# Fitting a minibinder to a DUF3168 domain-containing protein

This site on a DUF3168 domain-containing protein poses a problem of mixed chemistry. Its strands and loops set hydrophobic side chains among polar and charged ones, so a binder must cover greasy patches without leaving buried polar groups unpaired.

Target: MSLDAKKELSAALIKNKELKQLVTGGFHNLVADDVAAFPRVVFSEITNRDQEYRDNHSAASEVRFQLSIFSKADTRKNETEIAKQIDRLMKDLGYGRYDSVDLYETDTKIFHRGMRYVKTFF

Starting 71-residue minibinder: MLGPRRTIRLPAPPLRSIDEVVAYVKRQFPDVDEVFFLGSPDSLSAEDRNGRIYLLRLRDGTWIVSEYQRQ

Predicted complex (target, then binder):
Amino acid sequence: MSLDAKKELSAALIKNKELKQLVTGGFHNLVADDVAAFPRVVFSEITNRDQEYRDNHSAASEVRFQLSIFSKADTRKNETEIAKQIDRLMKDLGYGRYDSVDLYETDTKIFHRGMRYVKTFF
Amino acid sequence: MLGPRRTIRLPAPPLRSIDEVVAYVKRQFPDVDEVFFLGSPDSLSAEDRNGRIYLLRLRDGTWIVSEYQRQ
């Protein structure tokens, strides 16, 4: 279930021409990203203890992703448009946005806009 | 936009798998509920139910942990 969802998301991201033009650093899951340019997008599956318990004892399951936009100060100009295109793409895949978080990493000087999405599978 | 409230440095024992990294983080921060990786095994986010976020990056044998607090 979650493996199929991750593959579906990855395929949708690489097919999206608007995002491809905006996200110079590409889309990443567990690939080494220390050489990737900015802006770049990382997609991550989110799991917590309560969700794992419910999924093991229920016919329905949830898949949650965070899509993180990483930018440097000089590559931030398209951050909002990237976020809008991600939101449209995730909605088209049947996800709802349930949270967002916007962090600055002082050590690396990276701007991190995280958007969290959930979809229920029956 | 949040900046970190503090930075914590933790030793990085030799951990052989993603599961061992998750277990290590939960031992260091027992109230953590959600953990997910940020594009590599060396970079992850951990969050508790009280809005505390730990952003962990492995650098030179040390986990550099940035702690944030959401409102």

Every structure and outcome here reflects a computational model's view of the interface rather than a measurement. Each candidate makes replacements in the running best, initially the starting binder, and is compared with it. Only candidates that rank better are carried forward.

## The N-terminal loop and strand 2

What does P4K do in the binder's N-terminal loop?

Prediction: The candidate ranks about the same. Proline rests on target T106, whereas lysine forms salt bridges with target E105 and D107. Binder L55 loses its contact with E105, so gains and losses may cancel.

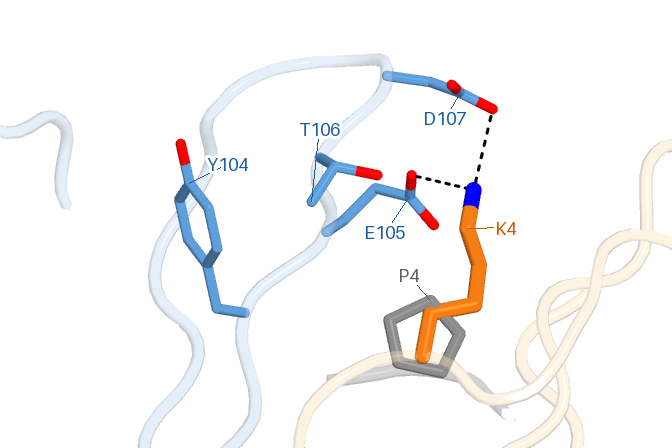
P4K, with the old side chain gray, the new one orange, and target Y104, E105, T106 and D107 blue. Dashes in these pictures mark polar contacts in a single prediction; the text goes by what most predictions agree on, which may be fewer bonds.

How does V35S fare in strand 2?

Prediction: A much weaker binder is expected. Valine only grazes target T47, yet with serine the pose shifts and binder F37 loses its backbone hydrogen bond to target S44. Valine favors strand geometry and may hold this segment in shape.

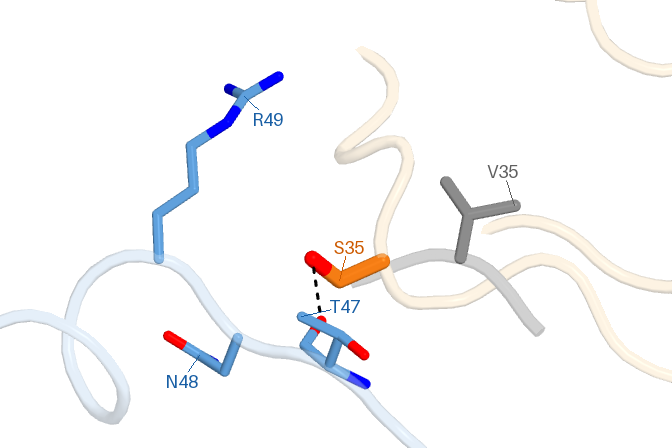
V35S beside target T47, N48 and R49.

What follows from L2Y, near the N-terminus?

Prediction: It ranks worse. Tyrosine keeps leucine's backbone hydrogen bonds to target D102 and Y104 and its packing against L103, and adds contact with V101. Elsewhere, binder L38 leaves target F70. The larger ring may seat the binder less well, though the local contacts show no defect.

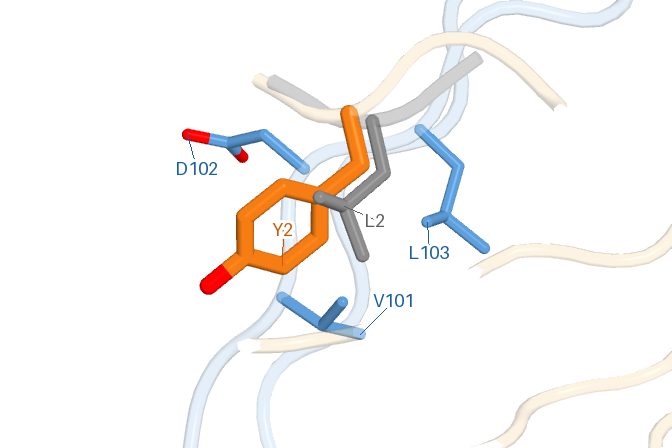
L2Y beside target V101, D102 and L103.

How does E34D+R57L, in strands 2 and 4, compare?

Prediction: The pair ranks far worse. The shorter aspartate still meets target I46 but loses N48 and the salt bridge to R116. Leucine gives up the salt bridge to target E105. Lost charge pairing is a plausible cause, but neither replacement is tested alone.

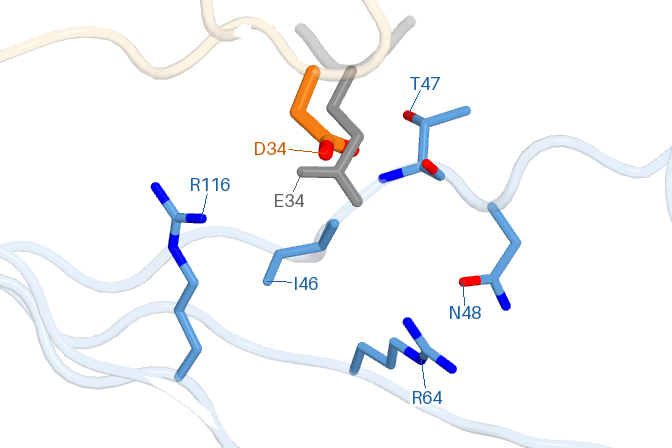
E34D among target I46, N48, R64 and R116.

What is the effect of D33L in strand 2?

Prediction: The ranking hardly moves. Aspartate lies against target N48, while leucine only brushes N48 and D50. The salt bridge from binder R49 to target D50 also disappears, at little apparent cost.

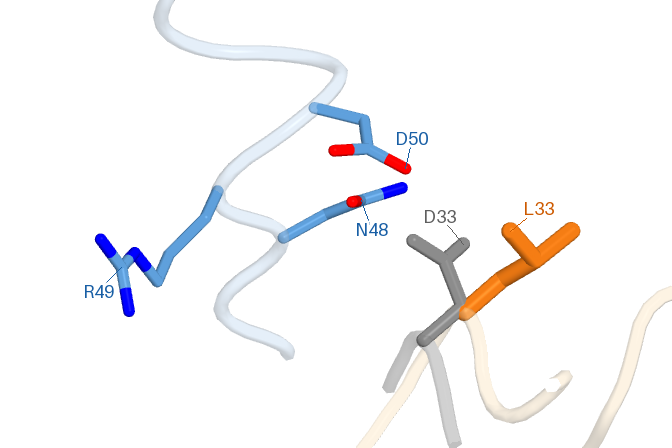
D33L beside target N48, R49 and D50.

## The loops and the neighboring strand

What happens with the loop replacements L38F+R49A?

Prediction: This candidate is expected to be a weaker binder. Leucine sits against target F70 and H112, whereas phenylalanine meets Q66 instead. Alanine removes both a salt bridge to target D50 and a close approach to the like-charged target R49. Either replacement could be responsible.

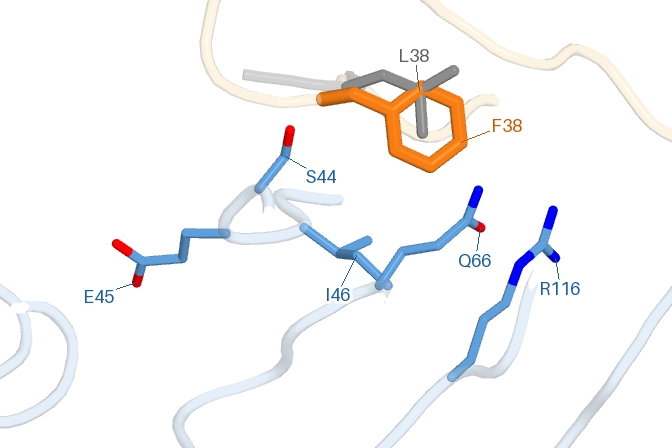
L38F, with the old binder laid onto the new pose, near target S44, I46 and Q66.

Where does L38T rank?

Prediction: It ranks worse than the running best. Threonine keeps target H112 but loses F70, and new hydrogen bonds elsewhere do not compensate. This aromatic patch probably suits leucine's longer, nonpolar side chain.

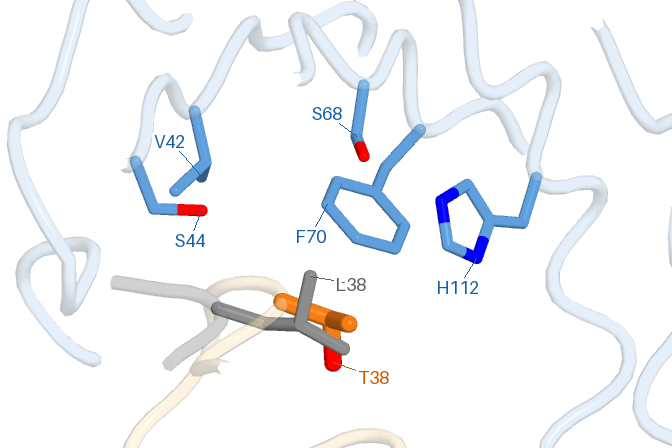
L38T near target S68, F70 and H112.

What does L2R do to the N-terminal loop?

Prediction: The expected result is a far weaker binder. The backbone hydrogen bonds to target D102 and Y104 survive, but packing against L103 vanishes, and binder L38 leaves target H112. A charged side chain seems a poor partner for target L103.

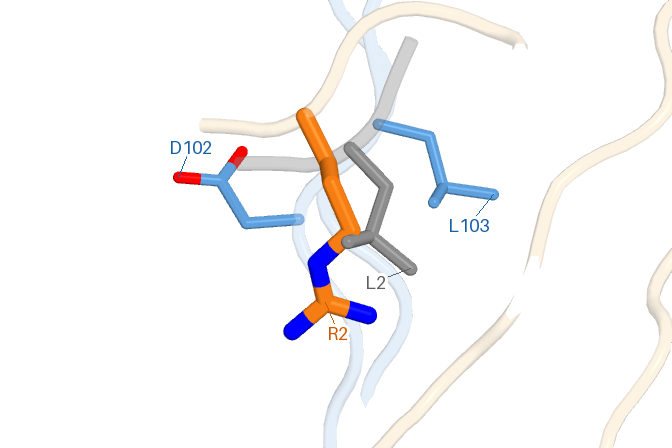
L2R beside target D102 and L103.

How does strand 2 respond to D33V?

Prediction: The candidate ranks about level with the running best. Valine gives up aspartate's contact with target N48 and finds no lasting partner, which suggests that this contact contributes little.

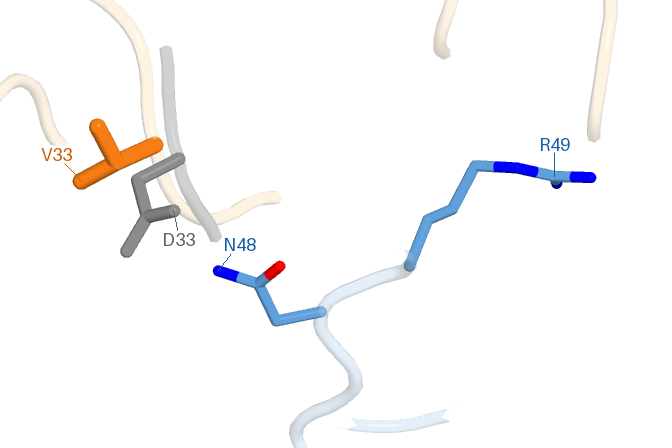
D33V near target N48 and R49.

What about D33T+F36A, both in strand 2?

Prediction: The rank is essentially unchanged. Threonine only skims target T47 and N48. Alanine keeps target Q66 but loses the ring's contacts with S44 and I46. New hydrogen bonds, from binder E34 to target Y98 and between the backbones of binder V35 and target T47, may offset the loss.

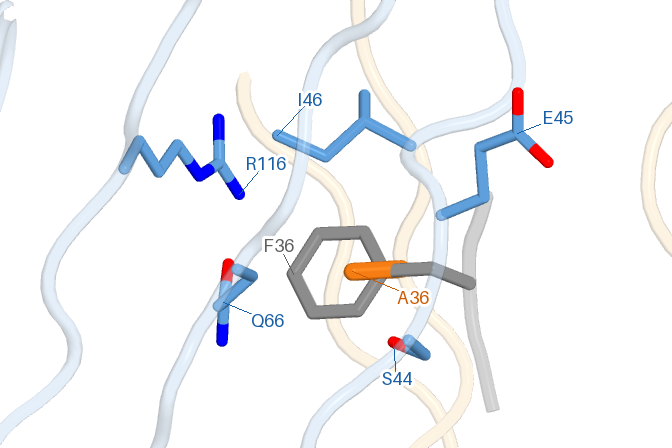
F36A facing target S44, I46 and Q66.

What comes of G39V, in the loop after strand 2?

Prediction: It ranks far worse. Glycine lightly touches target V42 and the stretch from N29 to A32. With valine, the binder cannot be placed reliably. The loop may need glycine's small size or flexibility, but there are no dependable contacts to confirm this.

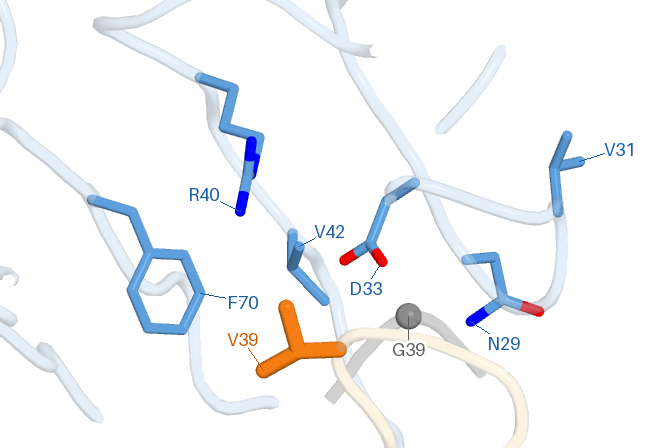
G39V, laid onto the earlier design's pose, near target N29, V31 and V42.

## Strand 3 and the helix

How does S45Q fare in strand 3?

Prediction: A stronger binder is expected, and this becomes the running best. Serine has no consistent partner, while glutamine hydrogen-bonds to target Q66. Its extra length probably carries a polar group across the gap.

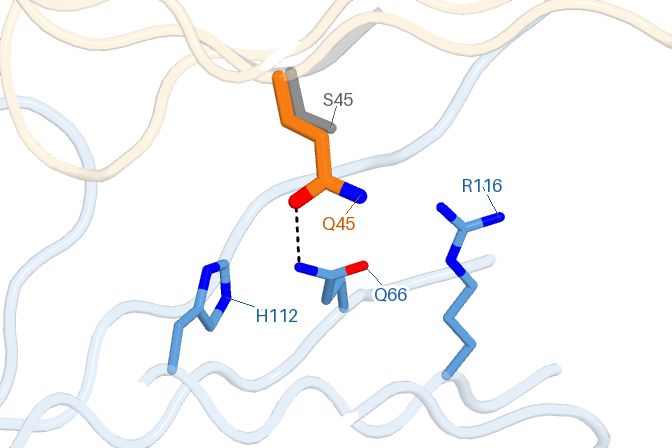
S45Q near target Q66, H112 and R116.

What does K26R do in the helix?

Prediction: It ranks better and is carried forward with S45Q. Neither lysine nor arginine holds a steady target contact here, so direct contacts do not explain the gain. The effect may be indirect: binder I18 now meets target L30, and binder G39 forms a backbone hydrogen bond with target N29.

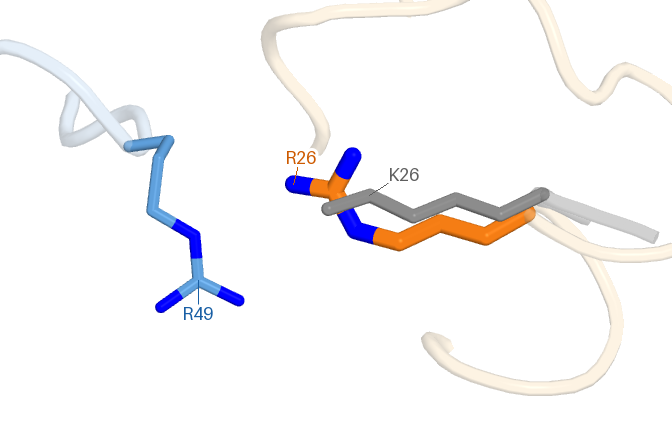
K26R shown with target R49.

How does F36A+E47D, in strands 2 and 3, compare?

Prediction: The pair ranks better and joins the running best. Alanine again keeps target Q66 while releasing S44 and I46. Aspartate preserves the salt bridge to target R116, although it lies near the like-charged D99. Binder E34 gains contact with target N48. Smaller side chains may let the strands settle differently, but neither replacement can be credited alone.

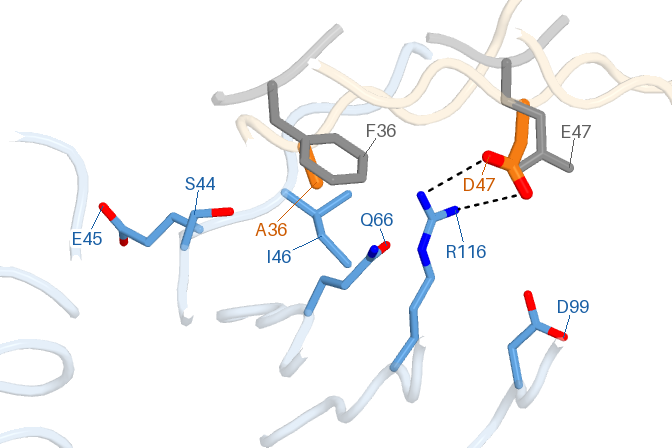
F36A+E47D facing target I46, Q66, D99 and R116.

## The flanking loops

What is the effect of L2M near the N-terminus?

Prediction: Expected binding is about the same, so leucine stays. Methionine retains the backbone hydrogen bonds to target D102 and Y104 and the packing against L103. Unlike tyrosine or arginine, it resembles leucine in size and nonpolar character.

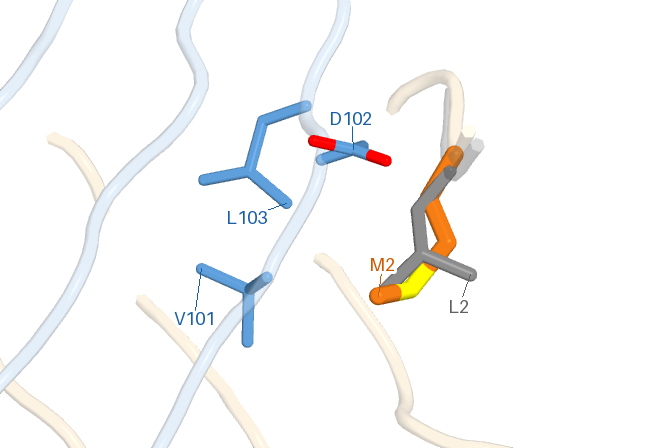
L2M beside target V101, D102 and L103.

Where does P41M, in the loop before strand 3, rank?

Prediction: It roughly ties with the running best, so proline stays. Proline only grazes target L30 and methionine makes no lasting contact, so little changes at the interface.

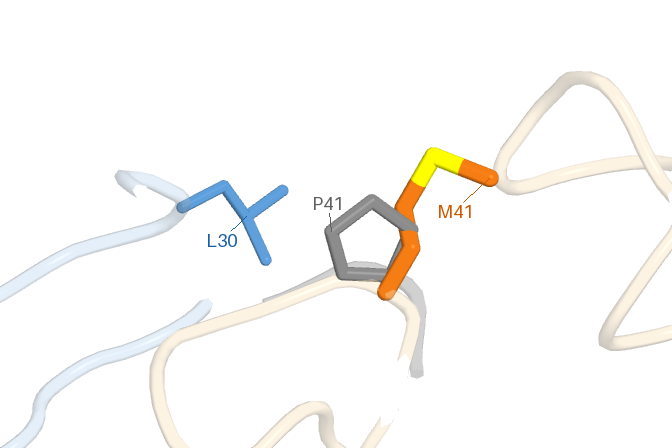
P41M shown with target L30.

## The whole interface

The best design overall carries K26R+F36A+S45Q+E47D. It ranks far better than the start, and its interface is predicted with confidence.

Its sequence: MLGPRRTIRLPAPPLRSIDEVVAYVRRQFPDVDEVAFLGSPDSLQADDRNGRIYLLRLRDGTWIVSEYQRQ

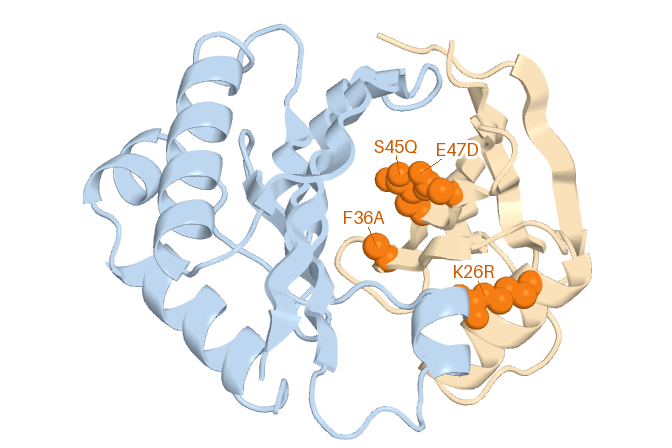
The final complex, with the target pale blue, the binder pale orange and the side chains that differ from the start as orange spheres.

At the hydrophobic patches, the predictions favor medium-sized nonpolar side chains: leucine or methionine at binder position 2 against target L103, and leucine at 38 against target F70 and H112. Backbone hydrogen bonds tie binder L2 to target D102 and Y104, binder V35 to target T47, and binder F37 to target S44.

Across the polar surface, they favor glutamine at binder position 45 to reach target Q66, and alanine at 36 together with aspartate at 47. Charges are paired in the final model: binder E34 and D47 meet target R116, while binder R57 and R59 meet target E105 and D107, respectively. Arginine is preferred to lysine at binder position 26, where this model shows a salt bridge to target E52 despite the nearby target R49.

The predictions argue against tyrosine or arginine at binder position 2, threonine at 38, and the pairs E34D+R57L and L38F+R49A. The replacements tried at 4, 33 and 41 make little difference. Light contact does not always mean a position is free to change, however: binder V35 and G39 scarcely meet the target in the starting design, yet the predictions strongly favor them over serine and valine, respectively.